Side-chain swaps in a minibinder against an Acidobacteriota Knr4/Smi1-like protein

Target, a Knr4/Smi1-like domain-containing protein from an Acidobacteriota bacterium (possibly one domain of it): MTANTRNFQPNASASRQALASLRAGLPKRLPERYMAFLGRANGGEGFIGERYVRLWRAEELIEVNRGYNVTEFSPNLFLIGTDGGGEAYAFDVSANDPTVFEVPFIGMPSDARAIADSFDSFVAALNIQTEQGQ

Starting binder, 89 residues: SLDEFLEELKELINEYAKDAEKVAEEGDADRMDIYQMDLYKEIRKILADVSNNGFSEKELKLLIKLVRKFIRYKFSKIARKYAEKKEKQ

Predicted complex (target, then binder):
């Protein structure tokens, strides 16, 4: 068996009500590409290479972002998940298809680094972790 | 001293890692995330104290770097154990 068992495993789609509550509870509009993603997959978990990936459900996002004081990094950054090892995944909400960053939960604003040029490319990376010649 | 703060932070991280490991063995990823977020809040309180103790910016950056490495060391192992256990179940 050579199948990649580390592919991202999406949750069921977010309910319309969960998405409406998310929109109503935030001061800024989230990127439409991300909202569309939640409508297809309400987060999920898996791996990128050796690193665990968890993307949070729509119902969790407001509380997590409120509890982590995102203003330390940028007023426009929004956290969407974690690697389980001290880093968060985040993007700038001002863009339609934003760059995705890896940002430390403990660190300086300058420690954030881009890991995907767009949200669409980040999602593609989640689905293709290793070469599968078979 | 800076060493004393680092040891305090390591102790705190180890304490939370113990609890997170138990929760990971139960398969409760949501609770693992809650424990980690609570840990980060406590670490920030301690780092604020370091800032108030007259250490240089360079010393603070070094402490943060070491703490980040220790967090990754402890919690990446827990995430791997969780995923391996889930695959067997």
């Amino acid at each position: 068996m050579t199948a990649n068992t580390r592919n991202f495993q999406p949750n069921a789609s977010a309910s319309r009500q969960a998405l409406a509550s998310l929109r109503a509870g935030l001061p800024k509009r989230l990127p439409e590409r991300y909202m569309a993603f939640l409508g297809r997959a309400n987060g999920g978990e898996g791996f990128i290479g050796e690193r665990y990936v968890r993307l949070w459900r729509a119902e969790e996002l407001i509380e997590v972002n409120r509890g982590y004081n995102v203003t330390e990094f940028s007023p426009n950054l929004f956290l969407i998940g974690t690697d389980g090892g001290g880093e968060a995944y985040a993007f700038d909400v001002s863009a339609n298809d934003p760059t995705v960053f890896e940002v430390p939960f403990i660190g300086m604003p300058s420690d954030a680094r881009a890991i995907a040029d767009s949200f669409d490319s980040f999602v593609a990376a989640l689905n293709i972790q290793t070469e599968q010649g078979q | 001293s800076l060493d004393e703060f680092l040891e305090e932070l390591k102790e705190l991280i180890n304490e939370y890692a113990k609890d997170a490991e138990k929760v990971a063995e139960e398969g409760d990823a949501d609770r693992m995330d809650i424990y980690q977020m609570d840990l980060y809040k406590e670490i920030r309180k301690i780092l604020a104290d370091v800032s108030n103790n007259g250490f240089s910016e360079k010393e603070l950056k070094l402490l943060i770097k070491l703490v980040r490495k220790f967090i990754r060391y402890k919690f990446s192992k827990i995430a791997r154990k969780y995923a391996e256990k889930k695959e067997k179940q």

The site on the target included a loop with hydrophobic P104, F105 and I106, a glycine run at G84 to G86, acidic D83, E87 and D111, a helix carrying E63, V64 and Y68, and strands bearing E45, F47, Y52 and R54. The binder faced it with helix 2 (contact positions 29 to 44) and helix 3 (64 to 86). Every structure and binding effect here was computed rather than measured. Swaps always refer to the binder, and each candidate was built on and compared with the current lead, initially the starting design.

The first candidate was D33A+R80L. Binder D33 had a salt bridge to target R54 and a hydrogen bond to W56, while binder R80 paired with target E50. Predicted binding was weaker. A33 made no steady contact and L80 lay against target F47, which apparently did not repay the lost polar interactions.

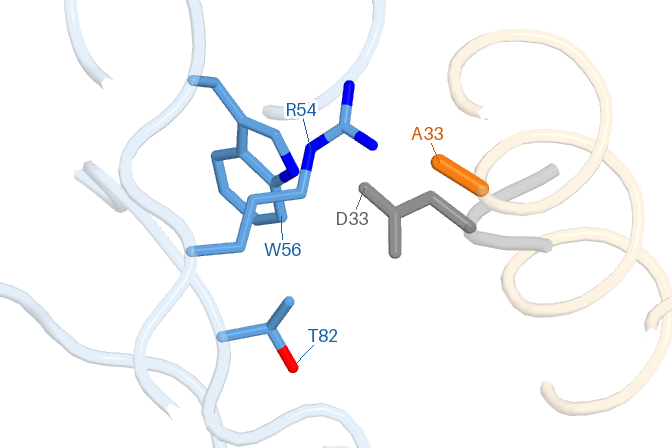
D33A near target R54, W56 and T82, with the old side chain gray, the new one orange and target residues blue. These views use one predicted model apiece and draw its polar contacts as dashes; the description keeps to bonds found in a majority of the models.

R72D+R80E made two helix 3 arginines acidic. R72 had bridged to target E87 while sitting near the like-charged R51, and R80 had bridged to E50. The candidate scored far below the lead. Neither acid found a steady partner, and binder R68 also lost its bridge to target E87. Repulsion from the target's carboxylates was a likely cause.

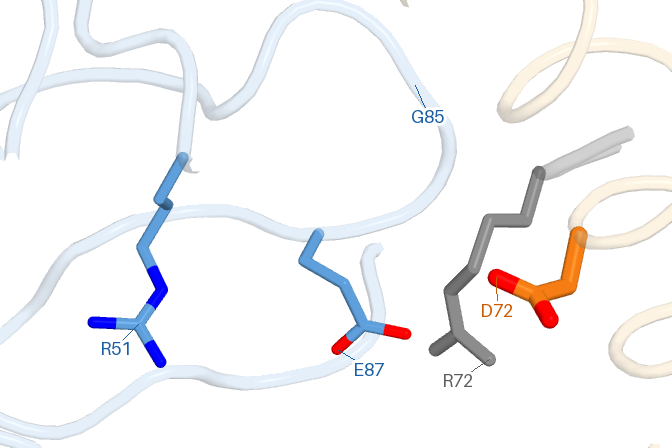
R72D with target R51, G85 and E87.

In I43T+R68Y, the old I43 had rested on target I106, and R68 had bridged to target E87 and D111 while packing against P104 and I106. The pair was predicted to be neutral. T43 still met I106, and the new tyrosine lay on target P104 and hydrogen-bonded to E87. A long side chain with a polar tip seemed able to stand in for arginine.

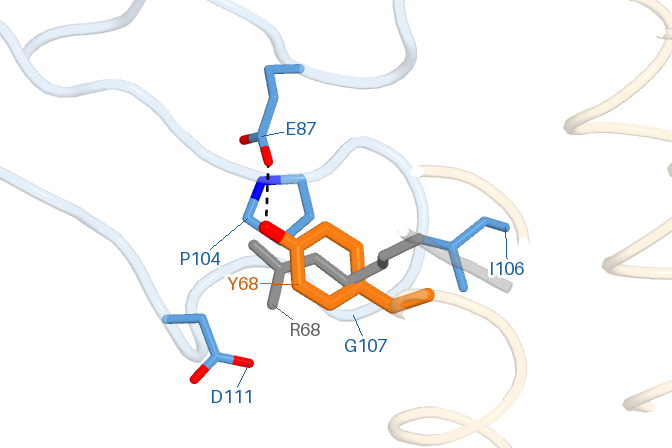
R68Y among target E87, P104, I106, G107 and D111.

Next came M37V+V67Y, where M37 had packed on target F105 and V67 had only grazed I106. The calculation strongly disfavored it. V37 sat against target G67 and Y68 instead of F105, the new tyrosine reached I106, and binder A29 left target R54. These contacts did not explain so large a drop.

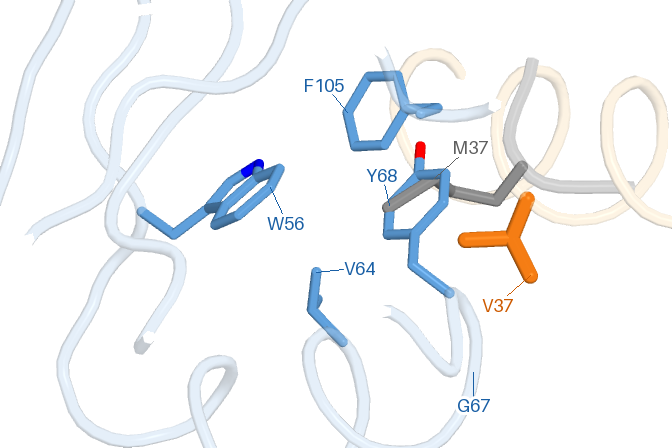
M37V beside target W56, V64, G67, Y68 and F105.

R68P+R72K changed both binder arginines that had paired with target E87. The result was inferior by the score. P68 touched only target P104, K72 bridged to target D83 and made a backbone hydrogen bond with G85, and binder I64 came off I106. Proline was the likelier culprit, since it gives up the salt bridges and tends to distort a helix.

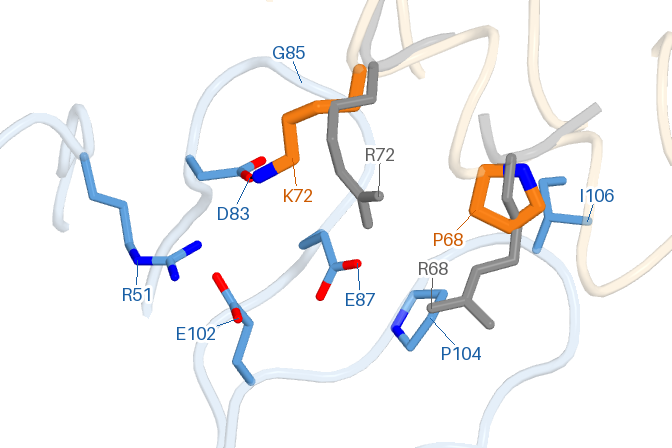
R68P and R72K, with target D83, G85, E87, P104 and I106 among the residues drawn.

M37T+R44E replaced the methionine on target F105 and an arginine that had hydrogen-bonded to the backbone of target Y68 and F105. Predicted binding was about unchanged. T37 packed against and hydrogen-bonded to target Y68, and E44 bonded to the backbone of G107. New polar contacts may have offset the old ones, so neither original side chain appeared indispensable.

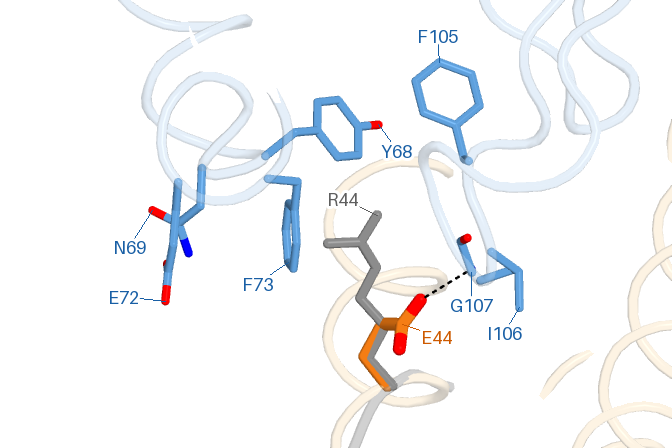
R44E near target Y68, F73, F105, I106 and G107.

R44V+F75L exchanged that same backbone-binding arginine, along with a phenylalanine that had brushed target G84 and G85. This candidate scored below the lead. V44 hardly reached I106, L75 stayed as peripheral as F75, and binder Y40 lost its hydrogen bond to target G86. Position 44 may have needed a longer side chain to engage the target.

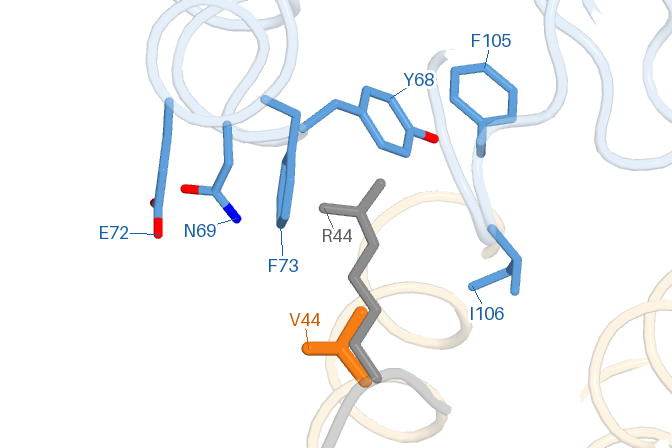
R44V near target Y68, F73, F105 and I106.

In Y40R+R68F, Y40 had covered target F105 and I106 and hydrogen-bonded to the G86 backbone, and R68 had held target E87 and D111. The swaps were predicted to be strongly deleterious. The binder shifted on the site, with R40 bonding to the backbone of target Y68 and F105, and F68 lying on I106 and G107. Losing an aromatic ring at 40 and a polar tip at 68 together probably unsettled the center of the interface.

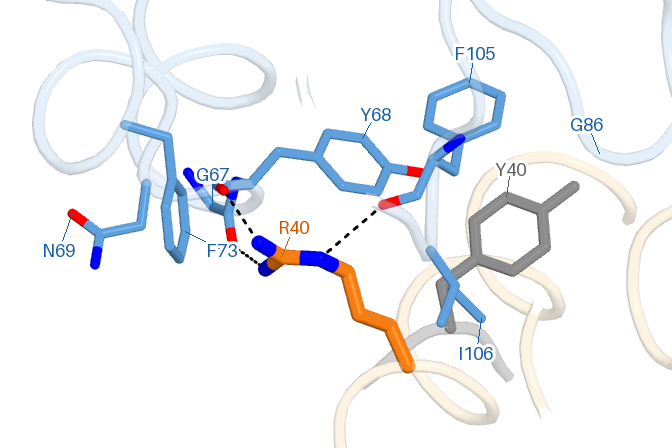
Y40R among target Y68, G86, F105 and I106.

D30R+R44K followed. D30 had bridged to target R54 and R57 but lay near acidic E60, and R44 had bonded to the target backbone. The candidate scored level with the lead. R30 paired with target E60, and K44 packed on I106. With both charges nearby on the target, position 30 could apparently find a partner either way.

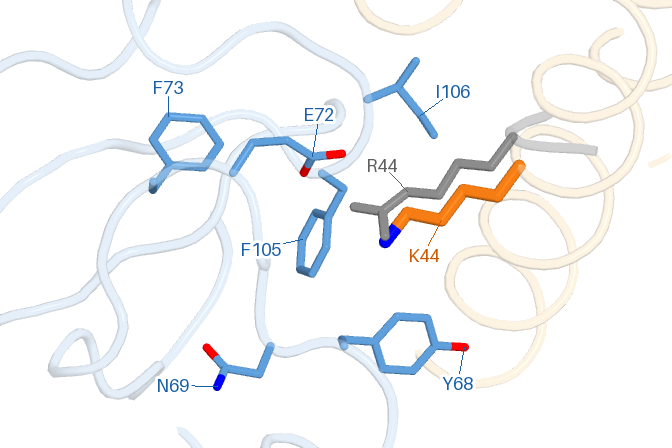
R44K near target Y68, F73, F105 and I106.

Y40S+R68V shortened the tyrosine over target F105 and I106 and the arginine paired with target E87 and D111. The calculation disfavored the pair. S40 touched only target Y68 and V68 only P104. The small side chains presumably left I106 less covered, and valine could not engage the acids.

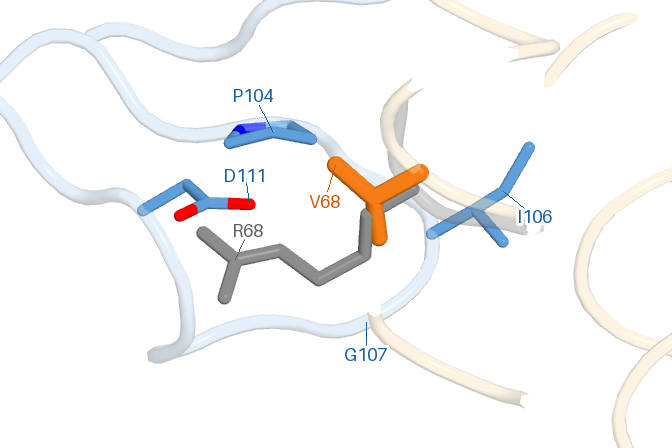
R68V with target P104, I106, G107 and D111, the old binder laid onto the new pose.

Y40L+K86R altered that tyrosine again, together with a lysine that had bridged to target E45. Predicted binding came out weaker. L40 packed on target Y68, F105 and I106 without the hydrogen bond to G86, while R86 kept the bridge to E45. Since the second swap was conservative, the missing ring or hydroxyl of Y40 was the more plausible cause.

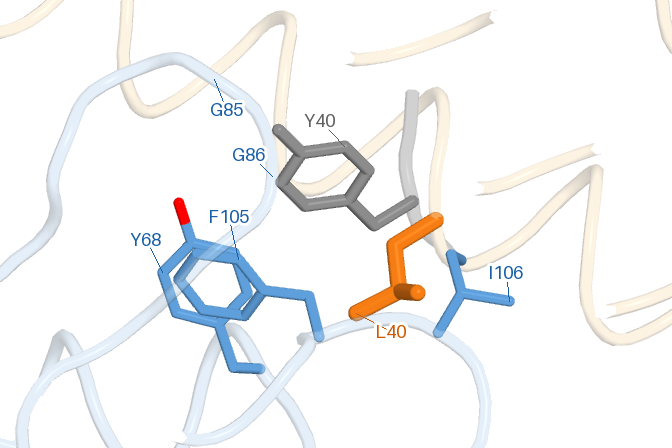
Y40L among target Y68, G85, G86, F105 and I106.

In D30Y+I34K, D30 had sat among target R54, R57 and E60, and I34 had made no steady contact. The pair was predicted to be beneficial and became the current lead. Y30 packed on target E60 and V64 and hydrogen-bonded to E63, K34 formed a salt bridge with E63, and binder K41 settled against target Y68. The gain probably came from engaging the target's helix and removing an acid near E60, though neither swap was tried alone.

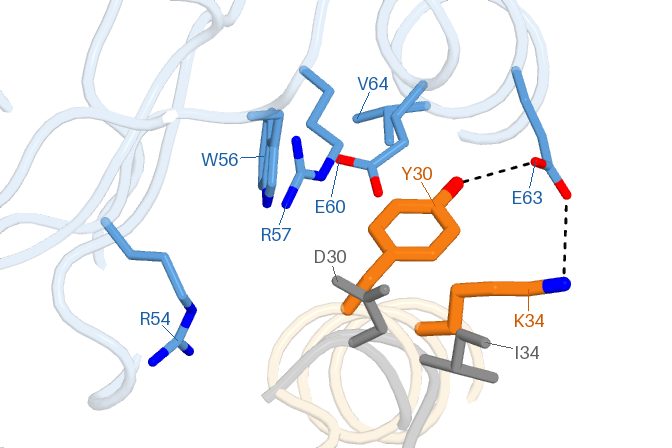
D30Y and I34K with target R54, W56, R57, E60, E63 and V64.

M32W+D33K was built on this new lead. M32 had skimmed target R54, and D33 had bridged to R54 and hydrogen-bonded to W56. It scored below the lead. W32 remained marginal, K33 turned to target E60 and V64, and binder Y30 lost its contacts with E60 and E63. The lysine seemingly abandoned a useful pairing and intruded on the tyrosine's patch.

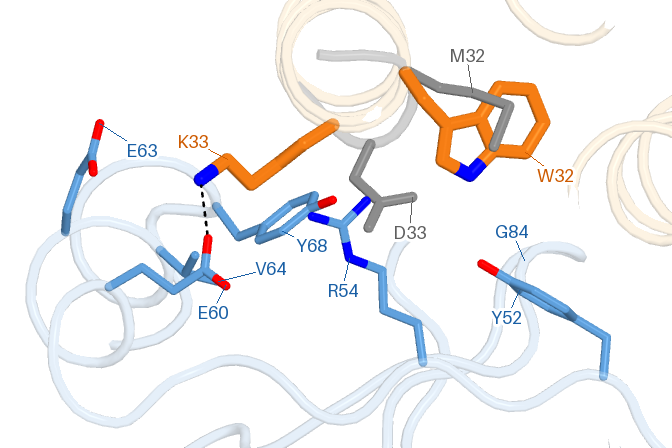
M32W and D33K, with target Y52, R54, E60, E63 and V64 among the residues drawn.

M37K+L47V replaced a methionine now nestled among target W56, V64, Y68 and F105, and a leucine at the fringe of I106. Predicted binding was much weaker. K37 touched only target G67 and Y68, V47 had no steady contact, and binder Y30 again lost E60 and E63. A charge was probably costly in this largely hydrophobic spot, although shortening L47 could also have disturbed the binder's own packing.

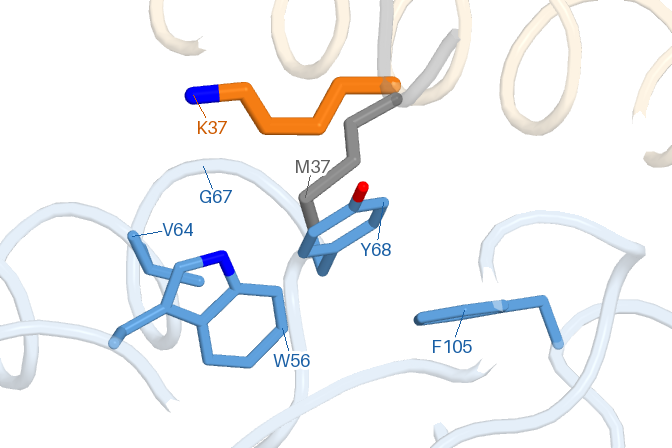
M37K beside target W56, V64, G67, Y68 and F105.

For K34Y+E87K, K34 had paired with target E63, and the binder's E87 had rested on target T5. The calculation had no clear preference, so the lead was kept. Neither new side chain made a steady contact. The K34 bridge thus looked dispensable, pointing to Y30 as the likelier source of the earlier gain.

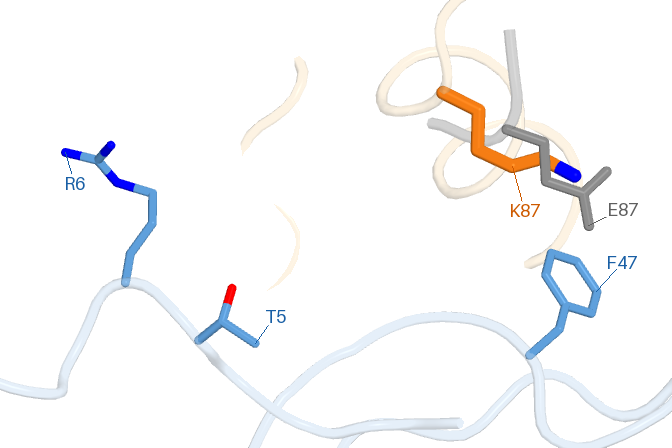
Binder swap E87K near target T5, R6 and F47.

E4D+A83H combined a helix 1 position that had no steady target contact with an alanine lying on target F47 and Y52. It was superior by the score and took over as the current lead. D4 stayed out of the interface, whereas H83 packed against target N7, E45, G46, F47 and Y52 and hydrogen-bonded to E45. Binder D33 also gained contacts with target Y68. Histidine was the probable contributor, its flat, polar ring suiting a patch of aromatics beside an acid.

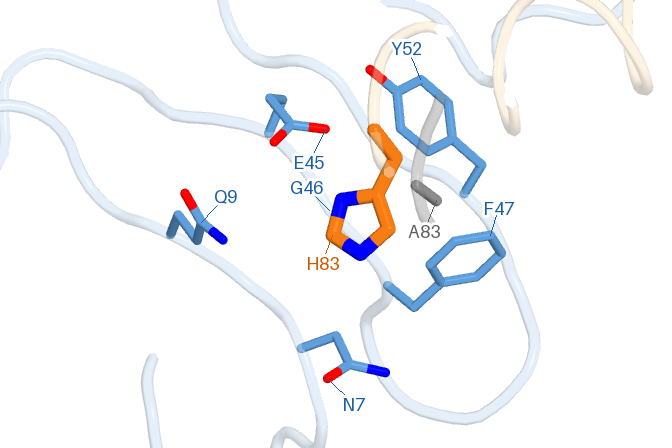
A83H among target N7, Q9, E45, G46, F47 and Y52.

I64N+Y82T was made on that lead, in which I64 had packed on target I106 and M108, and Y82 on target E45. The pair was predicted to be deleterious. N64 only brushed I106 and G107, and T82 had no steady partner. Packing was lost at both ends of the helix 3 interface, and either loss could have been responsible.

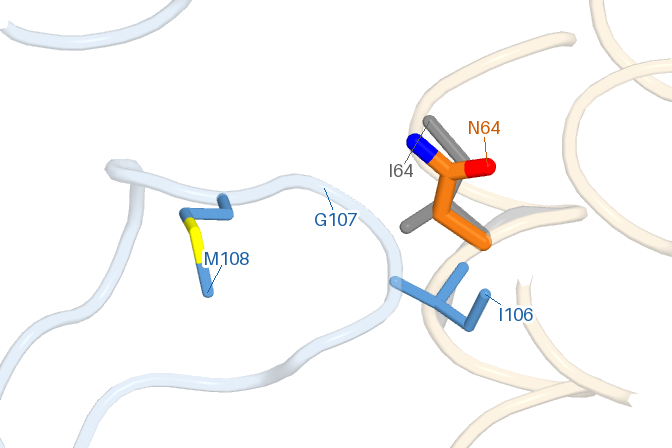
I64N near target I106, G107 and M108.

In D33M+R80I, D33 had bridged to target R54 and hydrogen-bonded to W56 and Y68, and R80 had lain on target F47. The candidate scored far below the lead. M33 packed on target W56, E60 and V64, I80 made no steady contact, and binder H83 lost target N7. Hydrophobic contact apparently could not replace the aspartate's polar network, though the swap at 80 may have shared the blame.

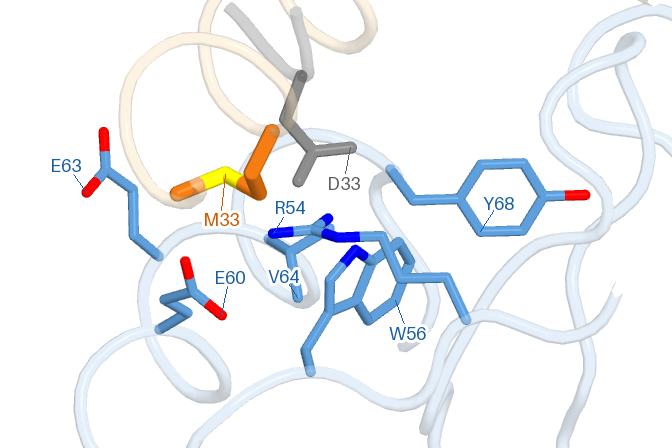
D33M with target R54, W56, E60, E63, V64 and Y68.

Y30F+R72K changed a tyrosine that had hydrogen-bonded to target E63 and an arginine that by now bridged to target D83 and packed on G85. The predicted effect was neutral, and the lead stood. F30 packed on E63, and K72 reproduced the arginine's contacts. The ring at 30 and the positive charge at 72 seemed to matter more than the exact residue.

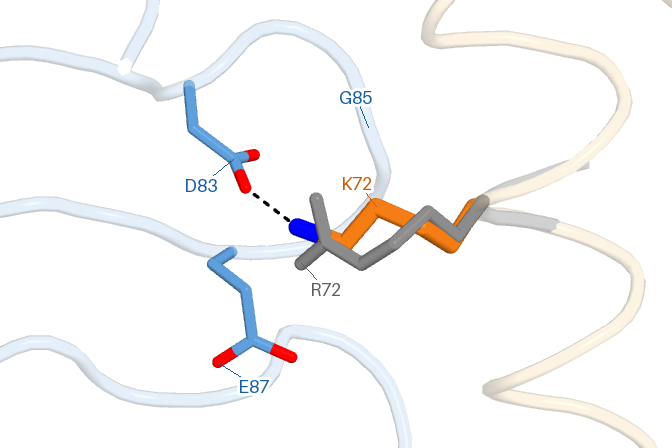
R72K with target D83, G85 and E87.

The best design overall carried E4D+D30Y+I34K+A83H. It scored far above the start, and its interface was predicted with confidence.

Final sequence: SLDDFLEELKELINEYAKDAEKVAEEGDAYRMDKYQMDLYKEIRKILADVSNNGFSEKELKLLIKLVRKFIRYKFSKIARKYHEKKEKQ

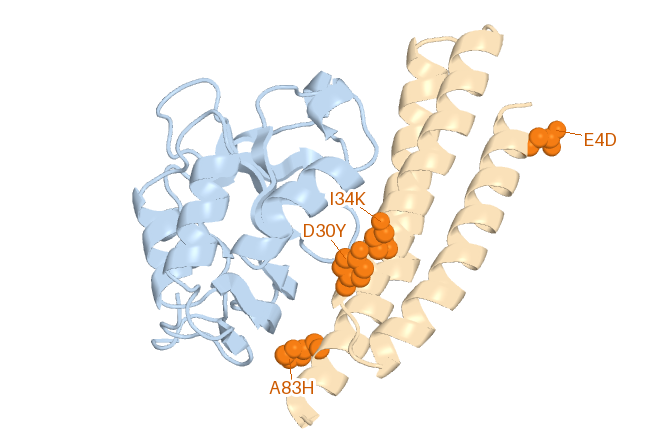
The final complex, with the target pale blue, the binder pale orange and side chains that differ from the start as orange spheres.

Because swaps came in pairs, the preferences at single positions were inferences. At the center, the predictions favored keeping target F105 and I106 covered, with binder Y40 on both and I43, I64 and I71 around I106. Every candidate that replaced Y40 scored lower. Binder position 68 did best with a long, polar-tipped side chain, arginine or tyrosine, reaching target E87, and position 72 with arginine or lysine near target D83 and E87.

Along helix 2, the predictions favored aspartate at 33 for target R54, W56 and Y68, and an aromatic ring at 30 against the helix carrying target E63. Methionine or threonine served at 37, and longer charged side chains at 44. Toward the end of helix 3, they favored histidine at 83 over target E45, F47 and Y52, with R80 and Y82 retained beside it.

The choices to avoid, judging by the disfavored pairs, were acids at 72 and 80, proline, valine or phenylalanine at 68, valine or lysine at 37, valine at 44, asparagine at 64, and giving up Y40 or D33.